User: The target is the peptidase S59 domain of Drosophila melanogaster Nup98-Nup96: RVGYYTIPSLDDLRSYLAEDGSCVVPNFTVGREGYGNVFFGKEMDVAGLNLDEIVHFRNKEIIIYPDDENKPPIGQGLNRDAQVTLDQVWPLDKTKHEAIKDPQRLLEMDWEGKLRRVCDKNDTRFIEYRPETGSWVFRVKHF

The starting minibinder has 65 residues: MKIVIIFKDDEEERRFERVYREFLEENGEEFDYSRISEIPEEHAEYLYRKYGFPYAYHSGPIIHV

This is the structural model for those sequences.
């Protein structure tokens, strides 16, 4: 899928492949250019994961394991503790159909407060909001 | 429990958006992009039956604004 990437890259993941077929990788990241990324800070086995089926970045939105039938137990696959960054997350001026990027306006409307409330609704931990890139950073215990 | 539509590619997402927009307008409702991320089950069942759009049940978070 267009714009999706991993760190280490898919080519570099081959160097982590063990004889038993496992692929244990530290600090694994999956992302989509211009949309965001998900960072997994502990070593994990990524062998056999179909990232195209698991990871979905849409505009200002992330869905991991959209189909519950394919979601593993907590702690397995990508269903684990992770840090999420969503980029270009600005409120929309509905009259002008433009993003509101002015830091003063964002402060006046309490945009960060809105994002903190969305984090609370989803039982996630807000970390920061960077208005320059519209980057909304939060931590999830699992998906 | 939420209902999500699974798109194989961007072309299928655009097709769904067009169909669902027309469906909502015929029923006097407004369309916005949030409607395609969390769809009422009765809409998903209808759209699957009539147009073949697959959907799944999702219990985890759908984090969006």
């Amino acid at each position: 899928r267009v714009g999706y990437y991993t760190i280490p890259s898919l080519d570099d993941l081959r160097s982590y492949l063990a004889e038993d077929g496992s692929c244990v990788v530290p600090n694994f990241t999956v992302g989509r250019e211009g949309y965001g990324n998900v960072f997994f800070g502990k070593e994990m086995d990524v062998a056999g994961l179909n990232l195209d089926e698991i990871v979905h970045f849409r505009n200002k939105e992330i869905i991991i394991y959209p189909d519950d039938e394919n979601k593993p137990p907590i702690g397995q696959g990508l269903n684990r503790d992770a840090q999420v960054t969503l980029d270009q997350v600005w409120p929309l001026d509905k009259t002008k159909h433009e993003a509101i990027k002015d830091p003063q306006r964002l402060l006046e409307m309490d945009w960060e407060g809105k994002l903190r409330r969305v984090c609370d609704k989803n039982d996630t931990r807000f970390i920061e909001y960077r208005p320059e890139t519209g980057s909304w950073v939060f931590r999830v215990k699992h998906f | 429990m939420k209902i999500v539509i699974i798109f194989k590619d961007d072309e299928e997402e655009r097709r769904f958006e067009r169909v669902y927009r027309e469906f909502l307008e015929e029923n006097g409702e407004e369309f916005d992009y949030s409607r395609i991320s969390e769809i009422p089950e009765e809409h998903a069942e209808y759209l699957y039956r009539k147009y073949g759009f697959p959907y799944a049940y999702h219990s985890g978070p759908i984090i969006h604004v």

Where do they meet?

Advisor: The binder's tail pairs with the backbone of target Lys60 and Ile62, beside a hydrophobic patch around Trp136 and Phe138. Its strands reach target Arg58 and the loop from Tyr65 to Asp68. All structures and changes in binding here are computed, not measured.

User: What does I5Q do?

Advisor: Ile5, in the binder's first strand, hydrogen-bonds through its backbone to target Arg58. Predicted binding is essentially unchanged. Glutamine keeps that bond, which presumably needs no particular side chain. The starting design remains the current lead.

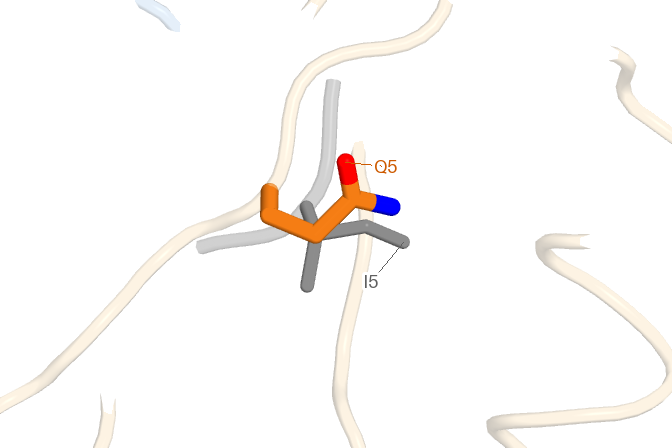
I5Q, with the old side chain gray and the new orange; target residues, otherwise blue, are too distant to appear. Only one of the repeated predictions is pictured each time, with dashes for its possible hydrogen bonds; some don't hold up in repeat predictions, and the text doesn't count them.

User: And Y57R+H64R?

Advisor: Tyr57, in the binder's second strand, pairs backbones with target Asp68, while His64 in the tail rests against target Glu61. The modelled interface improves, making this variant the current lead. Arg57 keeps the pairing, Arg64 forms a salt bridge with Glu61, and binder Glu13 gains one with target Arg58. Complementary charges may help, though neither replacement is isolated.

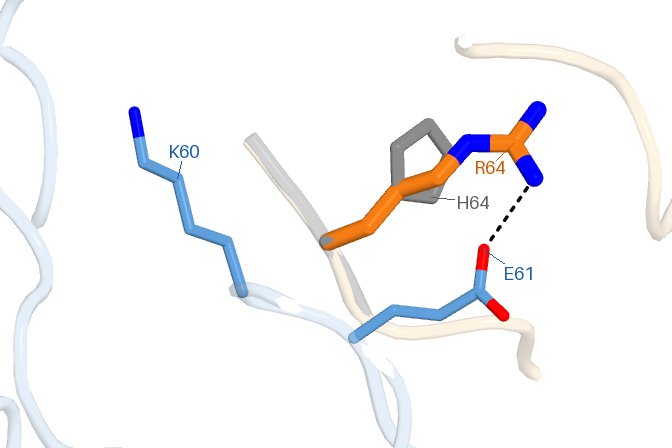
H64R beside target Lys60 and Glu61.

User: What about S37N+P61H+I62N?

Advisor: In the binder's loops, Ser37 hydrogen-bonds to target Glu61, Pro61 touches target Phe143, and Ile62 lies against target Glu61 and Ile63. This is a far poorer predicted binder. It cannot be placed reliably, so contacts cannot reveal which replacement is responsible.

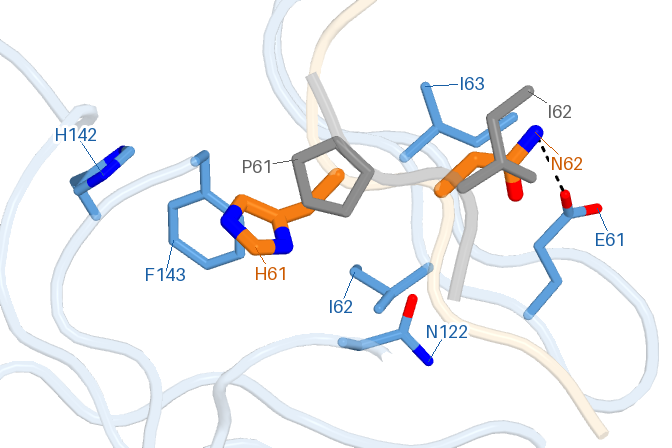
I62N and P61H with target Glu61, Ile63 and Phe143.

User: How does R57E fare?

Advisor: Binder Arg57 pairs with the backbone of target Asp68. The modelled interface holds steady. Glutamate makes the same bond despite its opposite charge, suggesting that the backbone matters most here. The current lead keeps arginine.

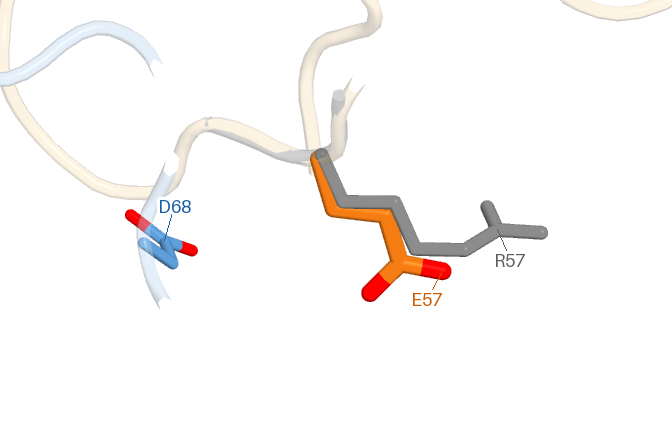
R57E next to target Asp68.

User: And S37Y+R57P+I62L?

Advisor: Binder Ser37 and Arg57 bond to target Glu61 and Asp68 respectively, and binder Ile62 touches target Glu61 and Ile63. The combination is predicted to destabilize the complex, and no dependable arrangement emerges. Proline lacks an amide hydrogen and could disturb strand pairing, but the other replacements may contribute.

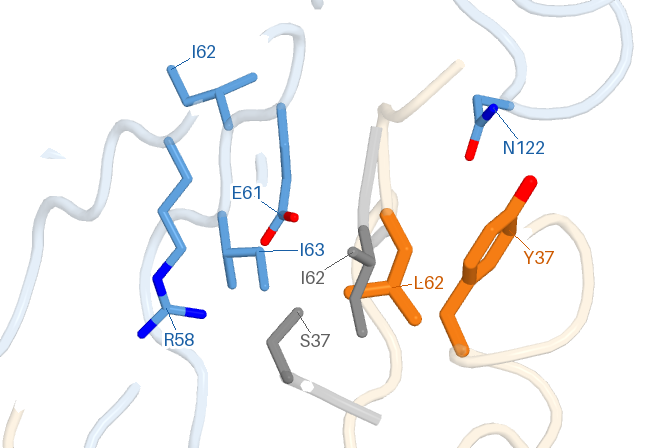
I62L and S37Y with target Arg58, Glu61 and Ile63.

User: What happens with I5L+A56G?

Advisor: Binder Ile5 has no persistent contact in the current lead; Ala56, in its second strand, touches target Asp67. The modelled interface deteriorates slightly. Leu5 bonds through its backbone to target Arg58, while Gly56 only grazes target Pro66 and Asp67. Polar contacts lost by binder Glu13, Ser37 and His58 might explain the small cost.

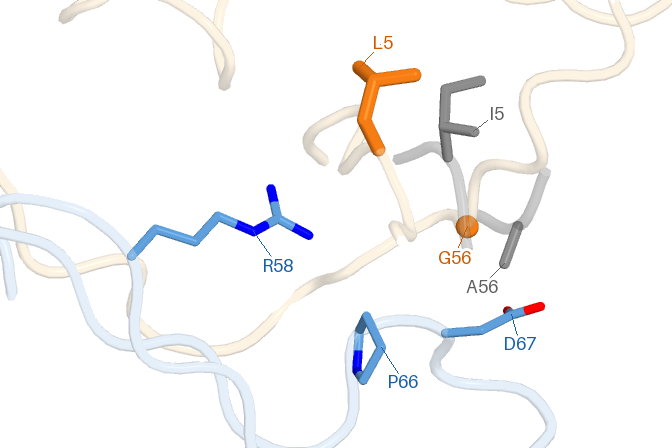
A56G and I5L with target Arg58, Pro66 and Asp67.

User: And M1R+I36W+V65E?

Advisor: Binder Met1 brushes target Asp68, and loop residue Ile36 meets target Arg58. The binder's terminal Val65 pairs with target Lys60 and nestles against Leu115, Val118 and Trp136. This variant is predicted to destabilize the complex greatly. Its placement is uncertain; a carboxylate in that hydrophobic patch is a plausible cause, but is not isolated.

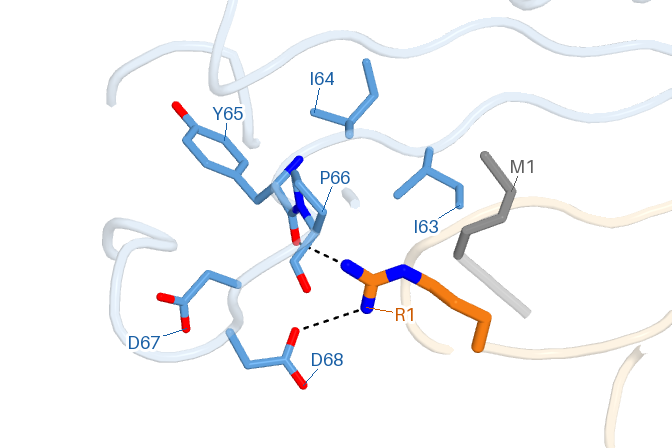
M1R near target Tyr65, Pro66 and Asp68, with the old binder laid onto the new pose.

User: What does D10W do?

Advisor: Asp10, in the binder's first helix, forms a salt bridge with target Arg32. The result is a poorer predicted binder, with no trustworthy docking geometry. Tryptophan cannot supply the negative charge, which probably contributes.

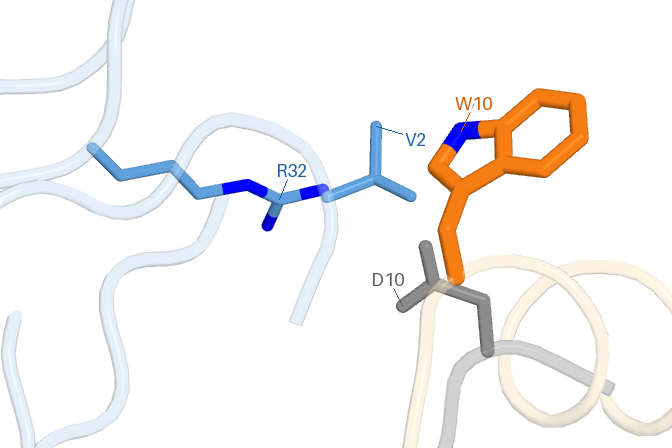
D10W with target Val2 and Arg32.

User: How about I63L?

Advisor: Ile63 in the binder's tail pairs backbones with target Ile62 and sits against target Asn122, Trp136 and Phe138. Predicted binding stays about level. Leucine retains the pairing and trades Trp136 for packing against target Ile62 and Phe143, so a similar hydrophobic shape seems acceptable. The current lead keeps isoleucine.

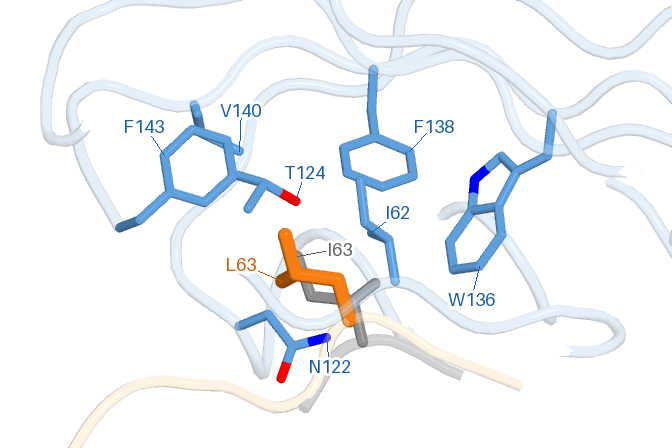
I63L among target Ile62, Asn122, Trp136, Phe138 and Phe143.

User: And A56G alone?

Advisor: Binder Ala56 touches target Asp67. The modelled interface is about as good as before, and the replacement is not kept. Glycine makes only glancing contact as nearby packing shifts. The methyl group appears dispensable, so the slight cost of I5L+A56G may come from leucine or the combination.

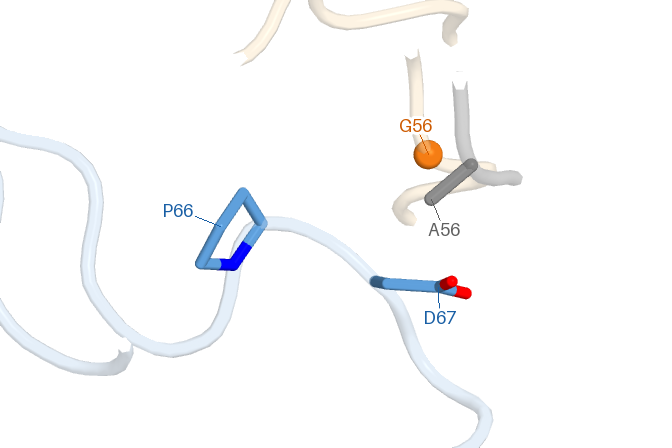
A56G beside target Pro66 and Asp67.

User: What about I63R?

Advisor: Binder Ile63 pairs with target Ile62 and contacts target Asn122, Trp136 and Phe138. The modelled interface deteriorates sharply, leaving no credible placement. Burying a long, charged side chain against those aromatic rings is probably costly.

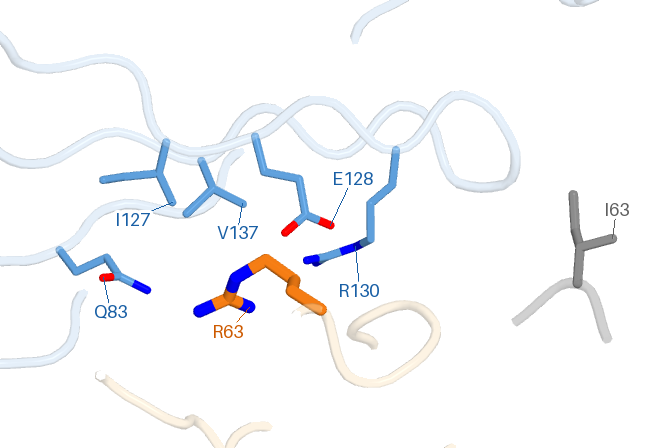
I63R near target Gln83, Glu128 and Arg130, with the old binder superimposed on the new pose.

User: And E13M+H58D?

Advisor: Glu13 in the binder's first helix forms a salt bridge with target Arg58. His58, in its second strand, bonds to the backbone of target Tyr65 and Pro66 and leans on that proline. This is a much poorer predicted binder, whose contacts cannot be assigned. Aspartate might be repelled by backbone carbonyls and target Asp68, although both replacements could matter.

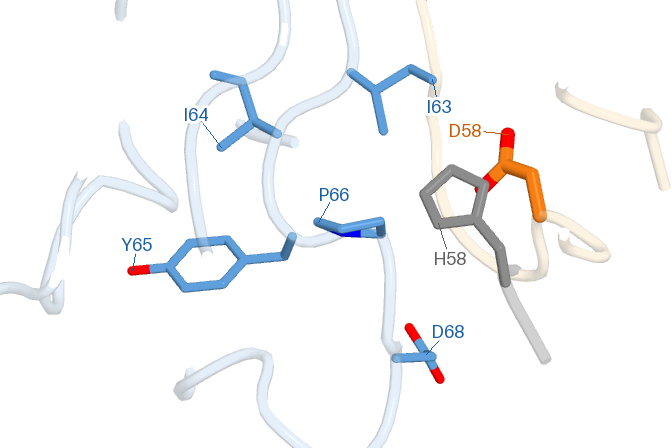
H58D with target Tyr65, Pro66 and Asp68.

User: How does I5M+E13M+A56G fare?

Advisor: Binder Ile5 lacks a steady partner, Glu13 pairs with target Arg58, and Ala56 touches target Asp67. Together the replacements are predicted to stabilize the complex, and all enter the current lead. Met5 makes a backbone bond to target Arg58, while Met13 and Gly56 scarcely reach the target. Binder Val4, Ile6 and Ser59 gain contacts with target Ile63, Pro66 and Lys71 respectively, perhaps reflecting a subtle repositioning. No single replacement can be credited, but tolerance of Met13 here casts suspicion on H58D in the previous variant.

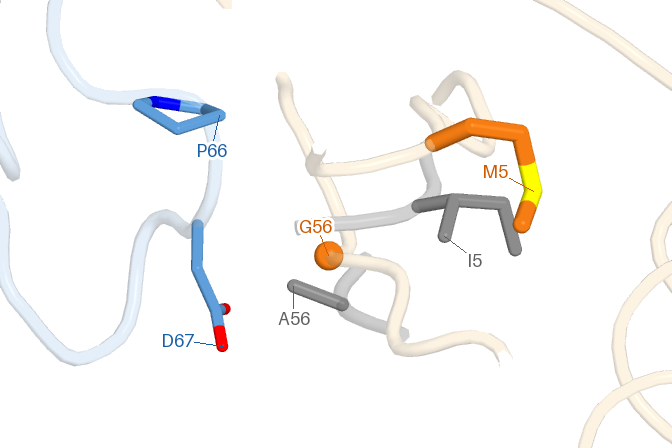
A56G and I5M with target Pro66 and Asp67.

User: What about N27R+P61L?

Advisor: Asn27 in the binder's first helix has no regular target contact, and binder Pro61 rests on target Phe143. The modelled interface deteriorates. Arg27 stays unengaged, while Leu61 pairs with Phe143 and also reaches target Asn122, Thr124 and Val140. Binder Ser59, Ile62 and Val65 each lose a contact, so the added bulk may unseat its neighbours, though an effect of Arg27 cannot be excluded.

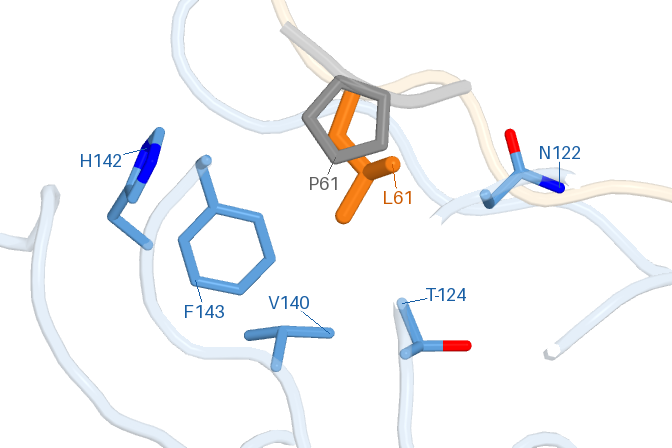
P61L among target Asn122, Thr124, Val140 and Phe143.

User: And D10W+R64N?

Advisor: Binder Asp10 forms the salt bridge with target Arg32, while Arg64 now simply lies against target Glu61. This pair is predicted to destabilize the complex. Asn64 hydrogen-bonds to Glu61, but Trp10 merely skims target Arg32 and Tyr35. Losing the salt bridge is the likely cost, consistent with D10W alone.

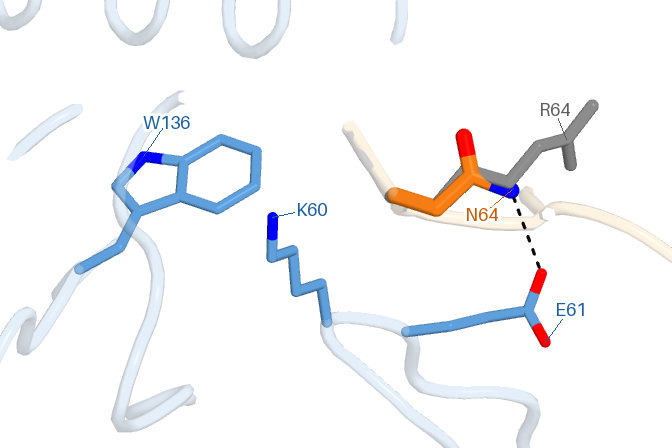
R64N with target Lys60, Glu61 and Trp136.

User: What happens with D10W+G60R+I62T?

Advisor: Binder Asp10 pairs with target Arg32, loop residue Gly60 brushes target Asp68, Lys71 and Phe143, and binder Ile62 touches target Ile63. A far poorer predicted binder results, without a reliable placement. The drop is larger than for D10W on an earlier lead, hinting that the tail replacements add to the damage.

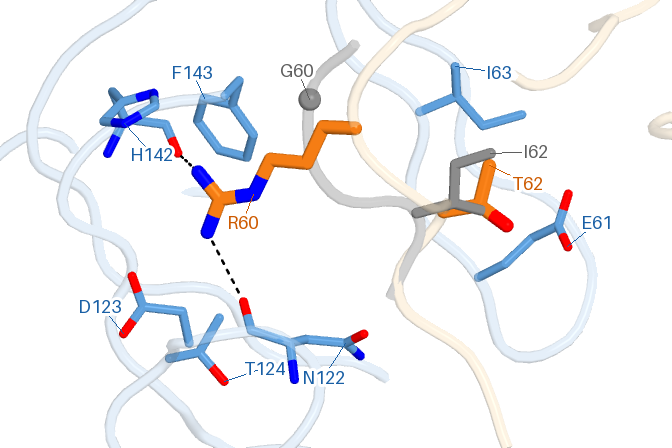
G60R and I62T with target Glu61, Ile63 and Phe143.

User: How about H58Y+I63Y+R64Y?

Advisor: Binder His58 bonds to the backbone of target Tyr65 and touches Pro66. Binder Ile63 pairs with target Ile62 at the hydrophobic patch, and Arg64 meets target Glu61. Predicted binding hardly moves, so the current lead stands. Tyr58 lies against target Ile63, Tyr65 and Pro66; Tyr63 spreads across the patch to target Val118, which Tyr64 just grazes. Broader packing may offset the hydrogen bonds lost at binder positions 58 and 63.

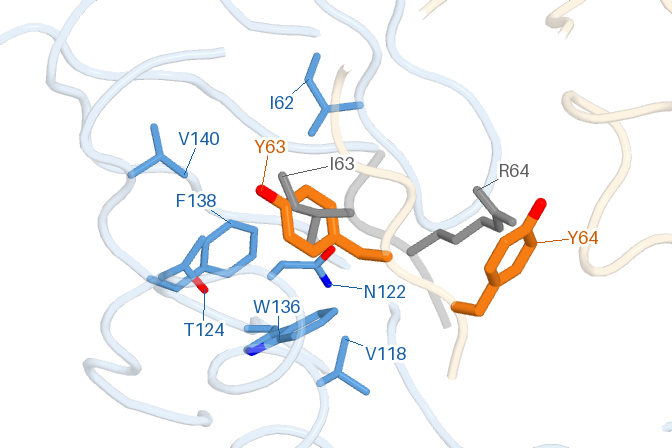
I63Y and R64Y with target Ile62, Val118, Trp136 and Phe138.

User: And H58K?

Advisor: Binder His58 bonds to the backbone of target Tyr65 and rests on Pro66. The modelled interface improves greatly, and this becomes the current lead. Lys58 stretches along target Ile63 and Pro66 and hydrogen-bonds to the backbone of target Ile64 and Tyr65. Its flexible chain probably delivers the amine to those carbonyls, outweighing repulsion from nearby target Lys71.

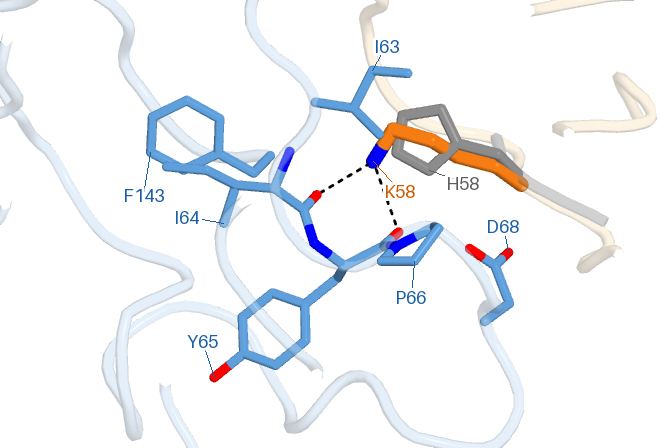
H58K with target Ile63, Ile64, Tyr65 and Pro66.

User: Which design is best overall?

Advisor: The one carrying I5M+E13M+A56G+Y57R+H58K+H64R, a far better predicted binder than the start, with a confidently modelled interface: MKIVMIFKDDEEMRRFERVYREFLEENGEEFDYSRISEIPEEHAEYLYRKYGFPYGRKSGPIIRV

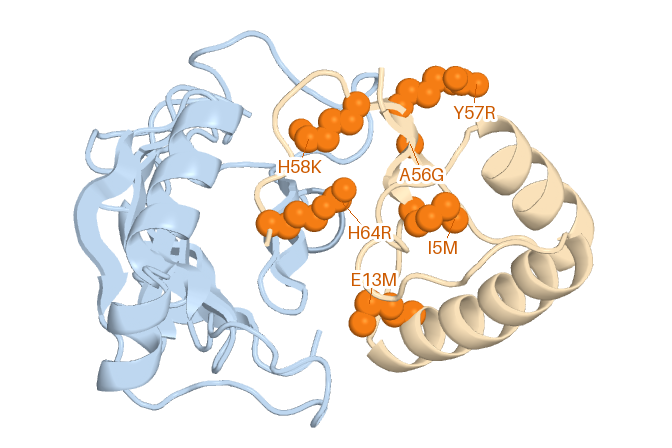
The final complex, with the target pale blue, the binder pale orange and side chains that differ from the start as orange spheres.

User: What does this target want from a binder?

Advisor: The predictions favor a tail that pairs with the backbone of target Lys60 and Ile62 and presents hydrophobic side chains to the patch around Trp136. Binder position 63 accepts isoleucine or leucine, and tyrosine in one combination, while valine fits at 65.

They also favor lysine at binder position 58, the clearest single gain, and aspartate at 10, facing target Arg32. Arginine at binder position 64 complements target Glu61, though its benefit appears only alongside another replacement. Binder position 57 works through its backbone and tolerates either charge.

The predictions argue against arginine at binder position 63 and tryptophan at 10. Less certainly, since the evidence comes from combined replacements, they disfavor acidic residues at 58 or 65, proline at 57, and disturbing the binder's Gly60, Pro61 and Ile62.